# A helical minibinder on a UspA domain-containing protein

## The starting design and its footprint

Q: What is the target, and how does the starting design sit on it?

A: The target is a putative UspA domain-containing protein from Desulfovibrionaceae, a relative of the universal stress proteins. The binder is a 94-residue minibinder. No laboratory measurement stands behind this page: the structures are computed, and each effect on binding is a model's prediction.

Target sequence: MDPKTILWPTDLSSESIASAPKVMALSQQYNAAVVMLYVAVDLCSYFPAYGNFPSNEVVDHFRLWEIKHARALMEDVCEKDFKACPHLELELANGDPVEEIFKMAARKNADLIVMTATHGRHGKDGPGLGHVAEAVATRGALPVLFVTP

Starting design: SLKELKKKLNKLMARIMLRFMFFDIEQEIEKYEKIKDKEGFAEELIKLYKEFKKKLEDIKKDLDESGDVEEFFKRFFKLEDKYEKKLEEVKKKN

Predicted structure:
Amino acid sequence: MDPKTILWPTDLSSESIASAPKVMALSQQYNAAVVMLYVAVDLCSYFPAYGNFPSNEVVDHFRLWEIKHARALMEDVCEKDFKACPHLELELANGDPVEEIFKMAARKNADLIVMTATHGRHGKDGPGLGHVAEAVATRGALPVLFVTP
Amino acid sequence: SLKELKKKLNKLMARIMLRFMFFDIEQEIEKYEKIKDKEGFAEELIKLYKEFKKKLEDIKKDLDESGDVEEFFKRFFKLEDKYEKKLEEVKKKN
């Protein structure tokens, strides 16, 4: 069965963004909509014991900066790589990446998740979608396709 | 330990901010490299973007050594504002 809606979660790394032409090619091949998703990190969820570190002011400023720049980068990718896409949606979420990916997939009725393979540049030592990609592939009920940049 | 968690937070926030800015800087450099033979101001913009990237690398190193995420934020936003103004001045004159 051909996918009708592709969910493309991205951490907006150069490797992930370099995959955009392949995601576009899949969209054209199947005439499928693409939902491009960035999940902003819920810092409060990870650090409830910190009290005043970092200060609420710093956290709030970072969150506003993060969302603003993530949206701008996503719009740039849309203009550069997705002009021929039959339907493209840009979505931002906040929270645990794995949970937010599955929530978005359900909300948009996604048939396929496409993620960038990151094993070569980031390894297993850093945070990012490499960790998330493994969790999505092993926990999810949806097909996951990994693309290389 | 709280020290290790603070290090992880600093690394996460810095990585996100630097990832987004480095990507934007590289895209702008690529854009202006294509027209530098036609537009003299393009070389000046490329130089500013490379300088901005280098300064961002310096504050990342200082963060890794100090662990002071609030100081990193102050310096990051100051650099961003400084270079946005410099870049706009070059673009406005041309």

In the modelled complex, the binder lays helix 1 and helix 3 on the target. Near the start of helix 1, binder Leu2, Lys6 and Leu9 meet target residues around Leu43, Tyr50 and Phe53. Further along, Phe20 nestles among Leu12, Tyr38, Trp65, His69, Ala70 and Leu73, and Phe23 touches Ile17 and Leu73. Helix 3 brings Phe73 to Val58, and Phe76 and Phe77 to Trp65. Its Glu80 hydrogen-bonds with Trp65 and His69. This design is the first "current lead", the one each new design is compared with.

## Trp65, His69 and the start of helix 1

Q: What does Glu80Asp do to binding? In the current lead, binder Glu80 on helix 3 hydrogen-bonds with target Trp65 and His69 and rests against Trp65.

A: It is predicted to weaken binding greatly, so the lead stays as it was. Asp80 keeps the hydrogen bond to Trp65 but loses the one to His69. The charge is unchanged, so the shorter side chain is the likely reason.

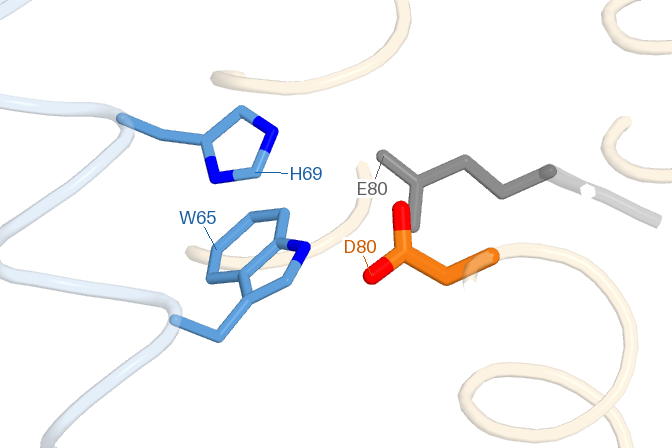
Close-up of the binder mutation Glu80Asp beside target Trp65 and His69, with the old side chain in gray, the new one in orange and the target in blue. Here and below, any dashes link polar atoms that lie close in one sampled model; the text counts only contacts that most of the models share.

Q: Could Leu9Ile and Glu80Lys together give the binder a tighter hold on the target? Leu9, on helix 1, touches target Leu43, Phe47 and Phe53; Glu80 has the Trp65 and His69 contacts just described.

A: No, a much looser hold is predicted, and the lead is kept. The model finds no dependable placement for this design, so there are no new contacts to read. Glu80Lys reverses a charge at a hydrogen-bonding position, which may contribute, but the pair doesn't show which mutation matters more.

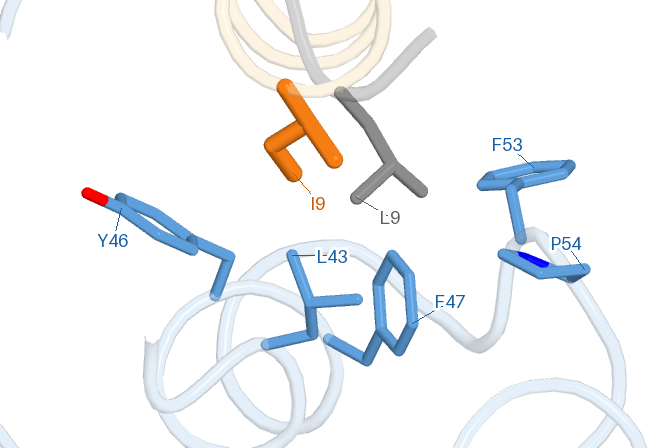
Close-up of Leu9Ile, with target residues Leu43, Tyr46, Phe47, Phe53 and Pro54.

Q: Is the variant with Leu2Ile and Leu9Asp a poorer binder of the target than the current lead? Leu2 touches target Tyr50, and Leu9 sits against Leu43, Phe47 and Phe53.

A: Yes, a far poorer binder by prediction, and the lead doesn't change. Again the modelled pose is too uncertain to yield contacts. A charged Asp9 would suit that greasy, aromatic patch badly, a plausible reason, though Leu2Ile came along with it.

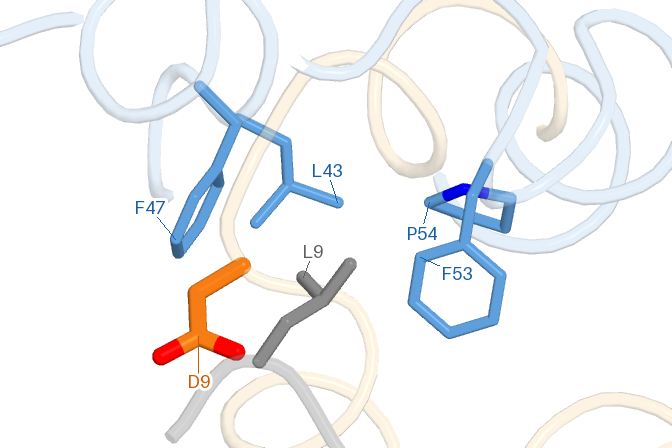
Close-up of Leu9Asp, laid onto the earlier design's pose, with target residues Leu43, Phe47, Phe53 and Pro54.

## The acidic edge at Asp76 and Asp81

Q: Tighter or looser binding after Gln27Arg? Gln27, on helix 1, only grazes target Lys80.

A: Much tighter, according to the prediction, and this design becomes the current lead. Arg27 forms salt bridges with target Asp76 and Asp81. It also rests on Lys80, and its backbone hydrogen-bonds with that residue. Positive charge facing two acids is the likely gain, enough to outweigh the nearby like charge of Lys80 and the loss of Leu2's contact with Tyr50.

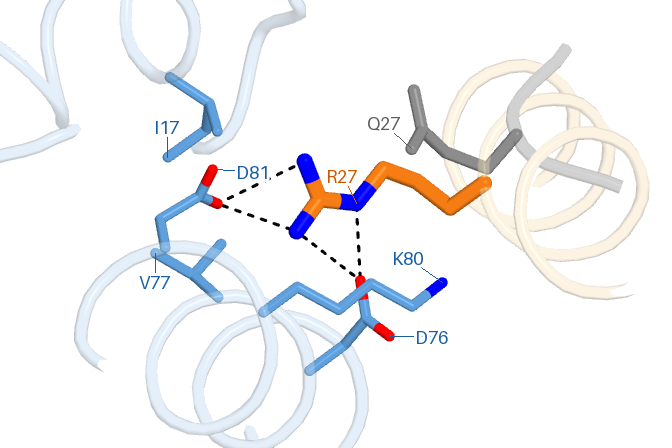
Close-up of Gln27Arg, with target residues Ile17, Asp76, Val77, Lys80 and Asp81.

Q: Claim: the Asp24Glu variant and the current lead bind the target about equally. True or false? Asp24, on helix 1, makes only slight contact with target Leu73.

A: False; the variant is predicted to bind better, and it takes over as the current lead, carrying both Arg27 and Glu24. Glu24 hydrogen-bonds with His69 and touches His69 and Leu73. Its extra length, at the same charge, probably provides the reach.

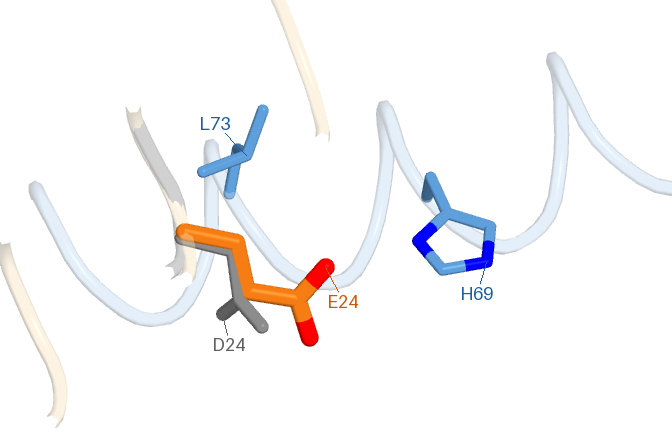
Close-up of Asp24Glu, with target residues His69 and Leu73.

Q: What does Arg27Lys do to binding? Arg27 now forms salt bridges with target Asp76 and Asp81, close to the like charge of Lys80.

A: It is predicted to weaken binding greatly, and Arg27 stays in the lead. Lys27 keeps the salt bridge to Asp76 but not the one to Asp81. Both side chains are positive, so losing one acidic partner is the likely cost. Some contacts around Tyr46 and Val59 also disappear, while others appear elsewhere.

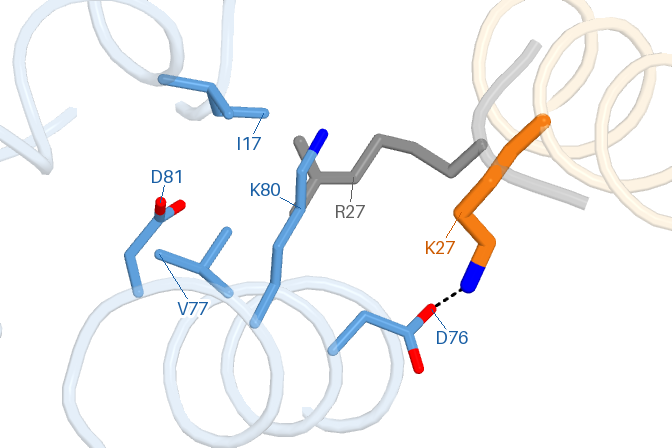
Close-up of Arg27Lys, with target residues Ile17, Asp76, Val77, Lys80 and Asp81.

## Helix 3 and the middle of helix 1

Q: Could Glu80Ser give the binder a tighter hold on the target? Glu80 still hydrogen-bonds with target Trp65 and His69 and lies against Trp65.

A: No, the expected hold is looser, and the lead keeps Glu80. Ser80 makes only faint contact with Trp65, and both hydrogen bonds are gone. A small, uncharged side chain probably cannot replace what Glu80 offers here.

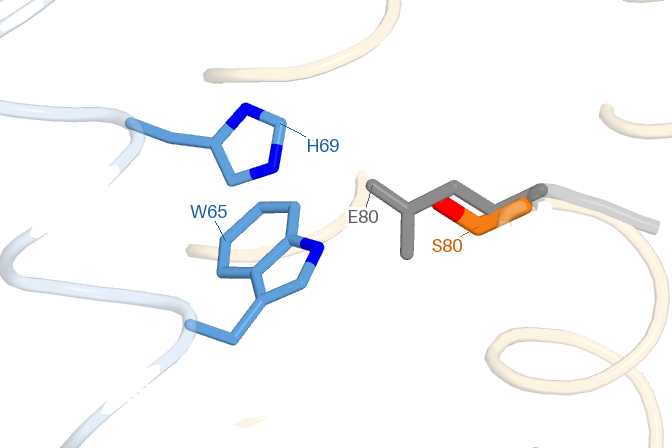
Close-up of Glu80Ser, with target residues Trp65 and His69.

Q: Is the Met13Leu variant a poorer binder of the target than the current lead? Met13, on helix 1, touches target Val59 and Phe62.

A: Yes, a poorer binder is predicted, so Met13 remains. Leu13 keeps Phe62 but loses Val59, and Glu80's packing against Trp65 also drops out. Both residues are greasy, so the shorter reach of leucine is a reasonable suspect.

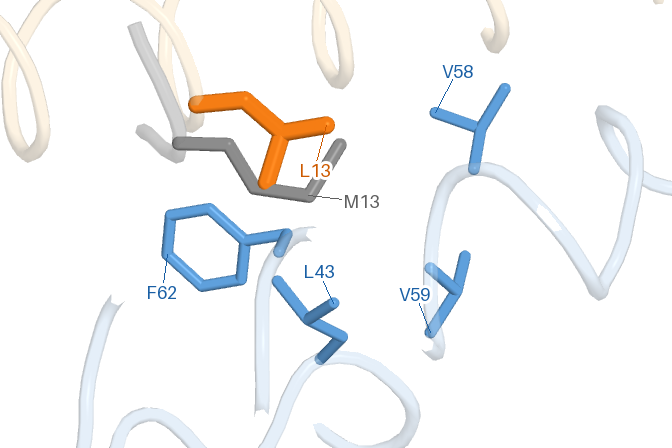
Close-up of Met13Leu, with target residues Leu43, Val58, Val59 and Phe62.

Q: Tighter or looser binding after Lys11Arg and Phe73Val? Lys11, on helix 1, has no lasting contact with the target; Phe73, on helix 3, touches target Val58.

A: Looser, the model predicts, and neither mutation is carried forward. Arg11 also finds no lasting contact, while Val73 still meets Val58. Valine offers less greasy surface than phenylalanine, which may be the cost, but the two mutations were never separated.

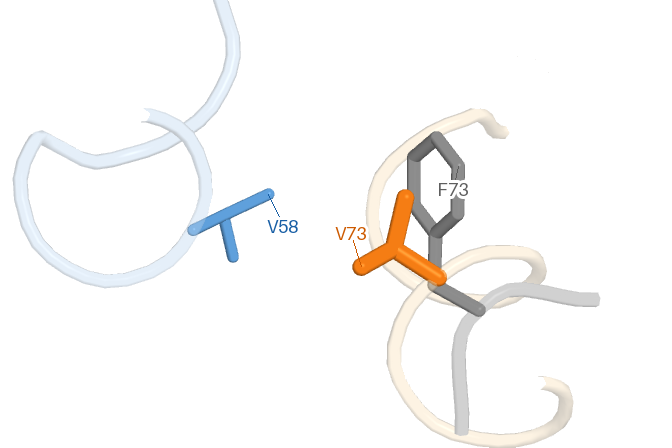
Close-up of Phe73Val, with target residue Val58.

## The central pocket and the Phe53 loop

Q: Claim: the variant with Ile16Thr and Phe20Leu and the current lead bind the target about equally. True or false? Both positions are on helix 1. Ile16 touches target Phe62; Phe20 touches Leu12, Tyr38, Trp65, His69, Ala70 and Leu73.

A: False; the variant is predicted to bind better, and both mutations join Arg27 and Glu24 in the new lead. Thr16 touches Val41, Phe62 and Glu66. Leu20 keeps only Leu12, Trp65 and Leu73, while Leu5 picks up Tyr46 and Ala49. The contacts alone don't explain the gain, and it can't be assigned to either mutation.

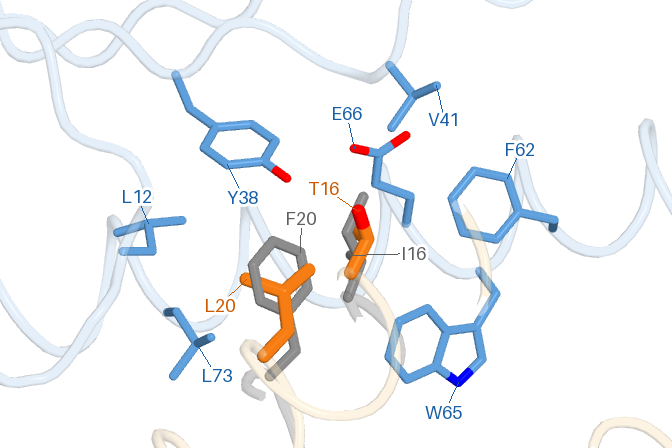
Close-up of Phe20Leu and Ile16Thr, with target residues Leu12, Tyr38, Val41, Phe62, Trp65, Glu66 and Leu73.

Q: What does Val69Met do to binding? Val69, on helix 3, touches target Phe53.

A: Nothing notable; predicted binding holds steady and the lead keeps Val69. Met69 makes no lasting contact with the target, so the lone touch on Phe53 seems to contribute little.

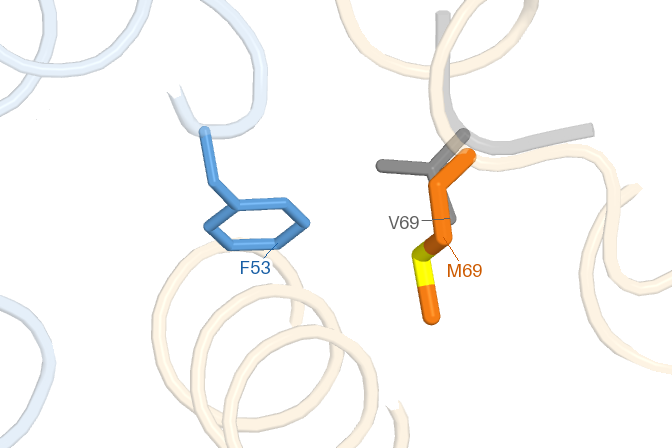
Close-up of Val69Met, with target residue Phe53.

Q: Could Leu2Met give the binder a tighter hold on the target? Leu2, near the beginning of helix 1, now rests on target Pro48 and Ala49.

A: No, the predicted hold stays similar, and Leu2 is retained. Met2 keeps Pro48 but not Ala49. One greasy side chain has replaced another, which fits the small effect.

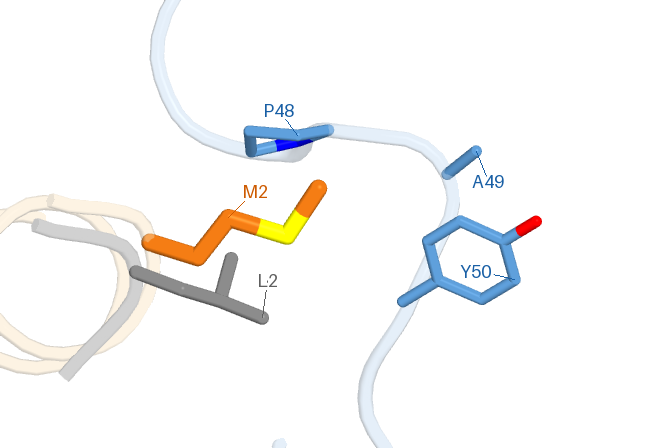
Close-up of Leu2Met, with target residues Pro48, Ala49 and Tyr50.

Q: Is the variant with Met17His and Glu70Leu a poorer binder of the target than the current lead? Met17, on helix 1, touches target Phe62 and Trp65; Glu70, on helix 3, touches Phe53.

A: Yes, it is predicted to be poorer, and the lead is unchanged. His17 still meets Phe62 and Trp65, but Leu70 has no lasting contact. Histidine's greater polarity beside two aromatic residues could hurt, as could the lost Phe53 contact; the pair leaves this open.

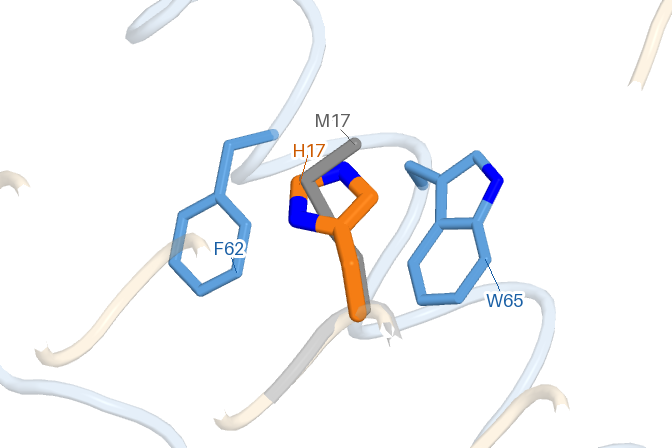
Close-up of Met17His, with target residues Phe62 and Trp65.

## Pro48, Pro54 and the outer face of helix 1

Q: Tighter or looser binding after Asn10Tyr? Asn10, on helix 1, touches target Phe53 and Pro54.

A: Neither, really, by prediction, and Asn10 stays in the lead. Tyr10 exchanges those contacts for a hydrogen bond with Asn56. The exchange probably comes out about even.

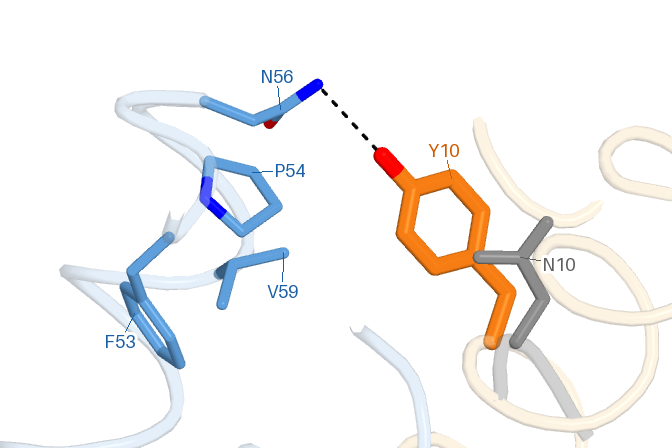
Close-up of Asn10Tyr, with target residues Phe53, Pro54, Asn56 and Val59.

Q: Claim: the variant with Thr16Ile and Glu80Ser and the current lead bind the target about equally. True or false? Thr16 touches target Val41, Phe62 and Glu66; Glu80 hydrogen-bonds with Trp65 and His69.

A: False; the variant is predicted to bind worse, and the lead stands. Ile16 touches the same three residues as Thr16, whereas Ser80 has no lasting contact. Losing Glu80's hydrogen bonds is a likely part of the cost, as Glu80Ser alone also weakened predicted binding. The share due to Thr16Ile is unknown.

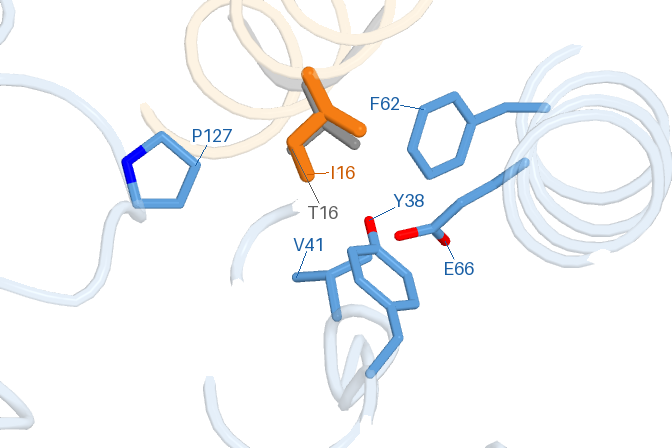
Close-up of Thr16Ile, with target residues Tyr38, Val41, Phe62, Glu66 and Pro127.

Q: What does Leu2Phe do to binding? Leu2 rests on target Pro48 and Ala49.

A: Nothing notable; predicted binding is about the same, and the lead keeps Leu2. Phe2 only skims Pro48 and Ala49, so a larger aromatic side chain brings no visible advantage at this spot.

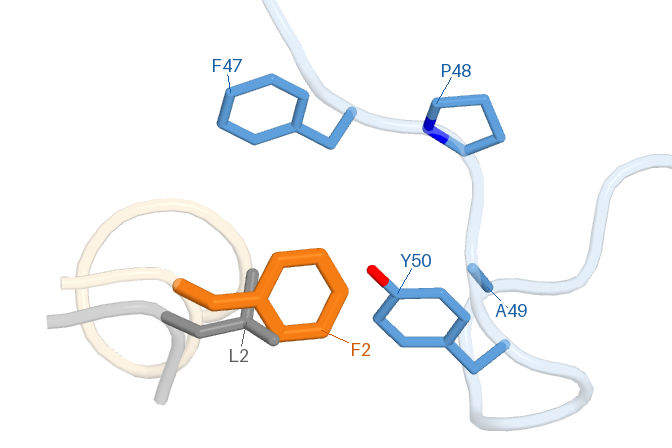
Close-up of Leu2Phe, with target residues Phe47, Pro48, Ala49 and Tyr50.

Q: Could Asn10Glu give the binder a tighter hold on the target? Asn10 touches target Phe53 and Pro54.

A: No, the hold is expected to stay similar, and Asn10 remains. Glu10 has no lasting contact with the target. Those touches on Phe53 and Pro54 therefore appear to matter little.

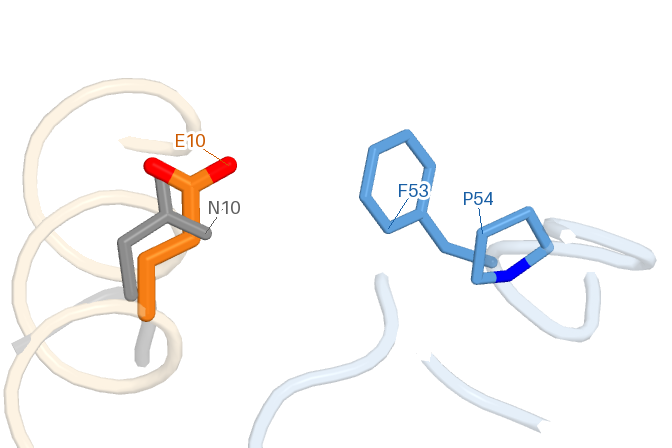
Close-up of Asn10Glu, with target residues Phe53 and Pro54.

Q: Is the Leu2His variant a poorer binder of the target than the current lead? Leu2 lies against target Pro48 and Ala49.

A: No, an equivalent binder is predicted, and the lead doesn't change. His2 keeps Pro48 and loses Ala49. Even a more polar side chain seems to be tolerated here.

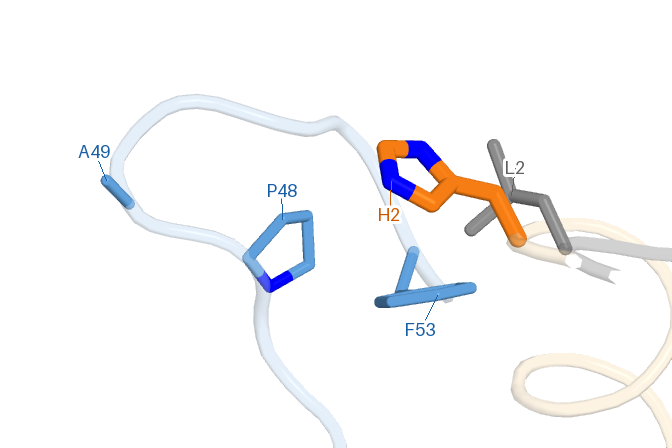
Close-up of Leu2His, with target residues Pro48, Ala49 and Phe53.

## The best design and what the target wants

Q: Which design ends up best?

A: The best is the starting design with Gln27Arg, Asp24Glu, Ile16Thr and Phe20Leu, and it is predicted to bind far better than the start.

Final design: SLKELKKKLNKLMARTMLRLMFFEIEREIEKYEKIKDKEGFAEELIKLYKEFKKKLEDIKKDLDESGDVEEFFKRFFKLEDKYEKKLEEVKKKN

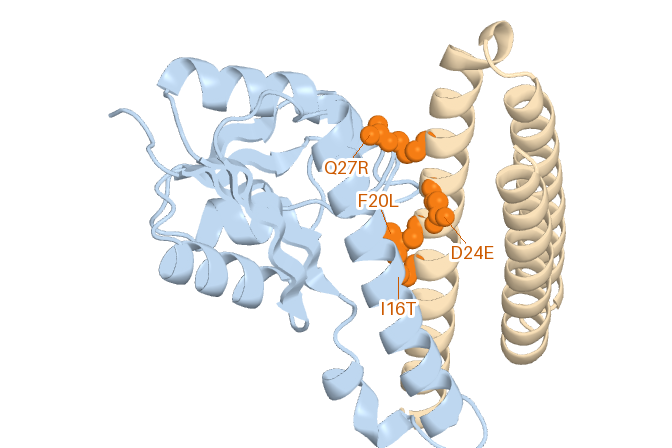
The whole final complex, with the target in pale blue, the binder in pale orange and the side chains that differ from the start as orange spheres.

Q: What does this target want from a binder?

A: The predictions favor a long positive side chain facing target Asp76 and Asp81. At binder position 27, arginine beats both glutamine and lysine, so positive charge alone isn't enough. They also favor glutamate at position 80, beside Trp65 and His69. Shortening it to aspartate or replacing it with serine weakens predicted binding, and lysine fares badly in a paired change. Glutamate also beats aspartate at position 24, although its hydrogen bond to His69 is absent from the final model, where it touches only Leu73.

Along the greasy groove, methionine is preferred to leucine at position 13, near Phe62. Threonine at 16 and leucine at 20 work well as a pair, but their separate effects are unknown. It seems prudent to keep Leu9, Met17 and Phe73 greasy, though every change there came with another mutation.

Positions 2 and 10 are forgiving: several quite different side chains leave predicted binding about level, and Val69Met does too. What the predictions advise against is trimming Glu80, giving up an acidic partner of Arg27, or placing a charge at position 9, the last with less certainty.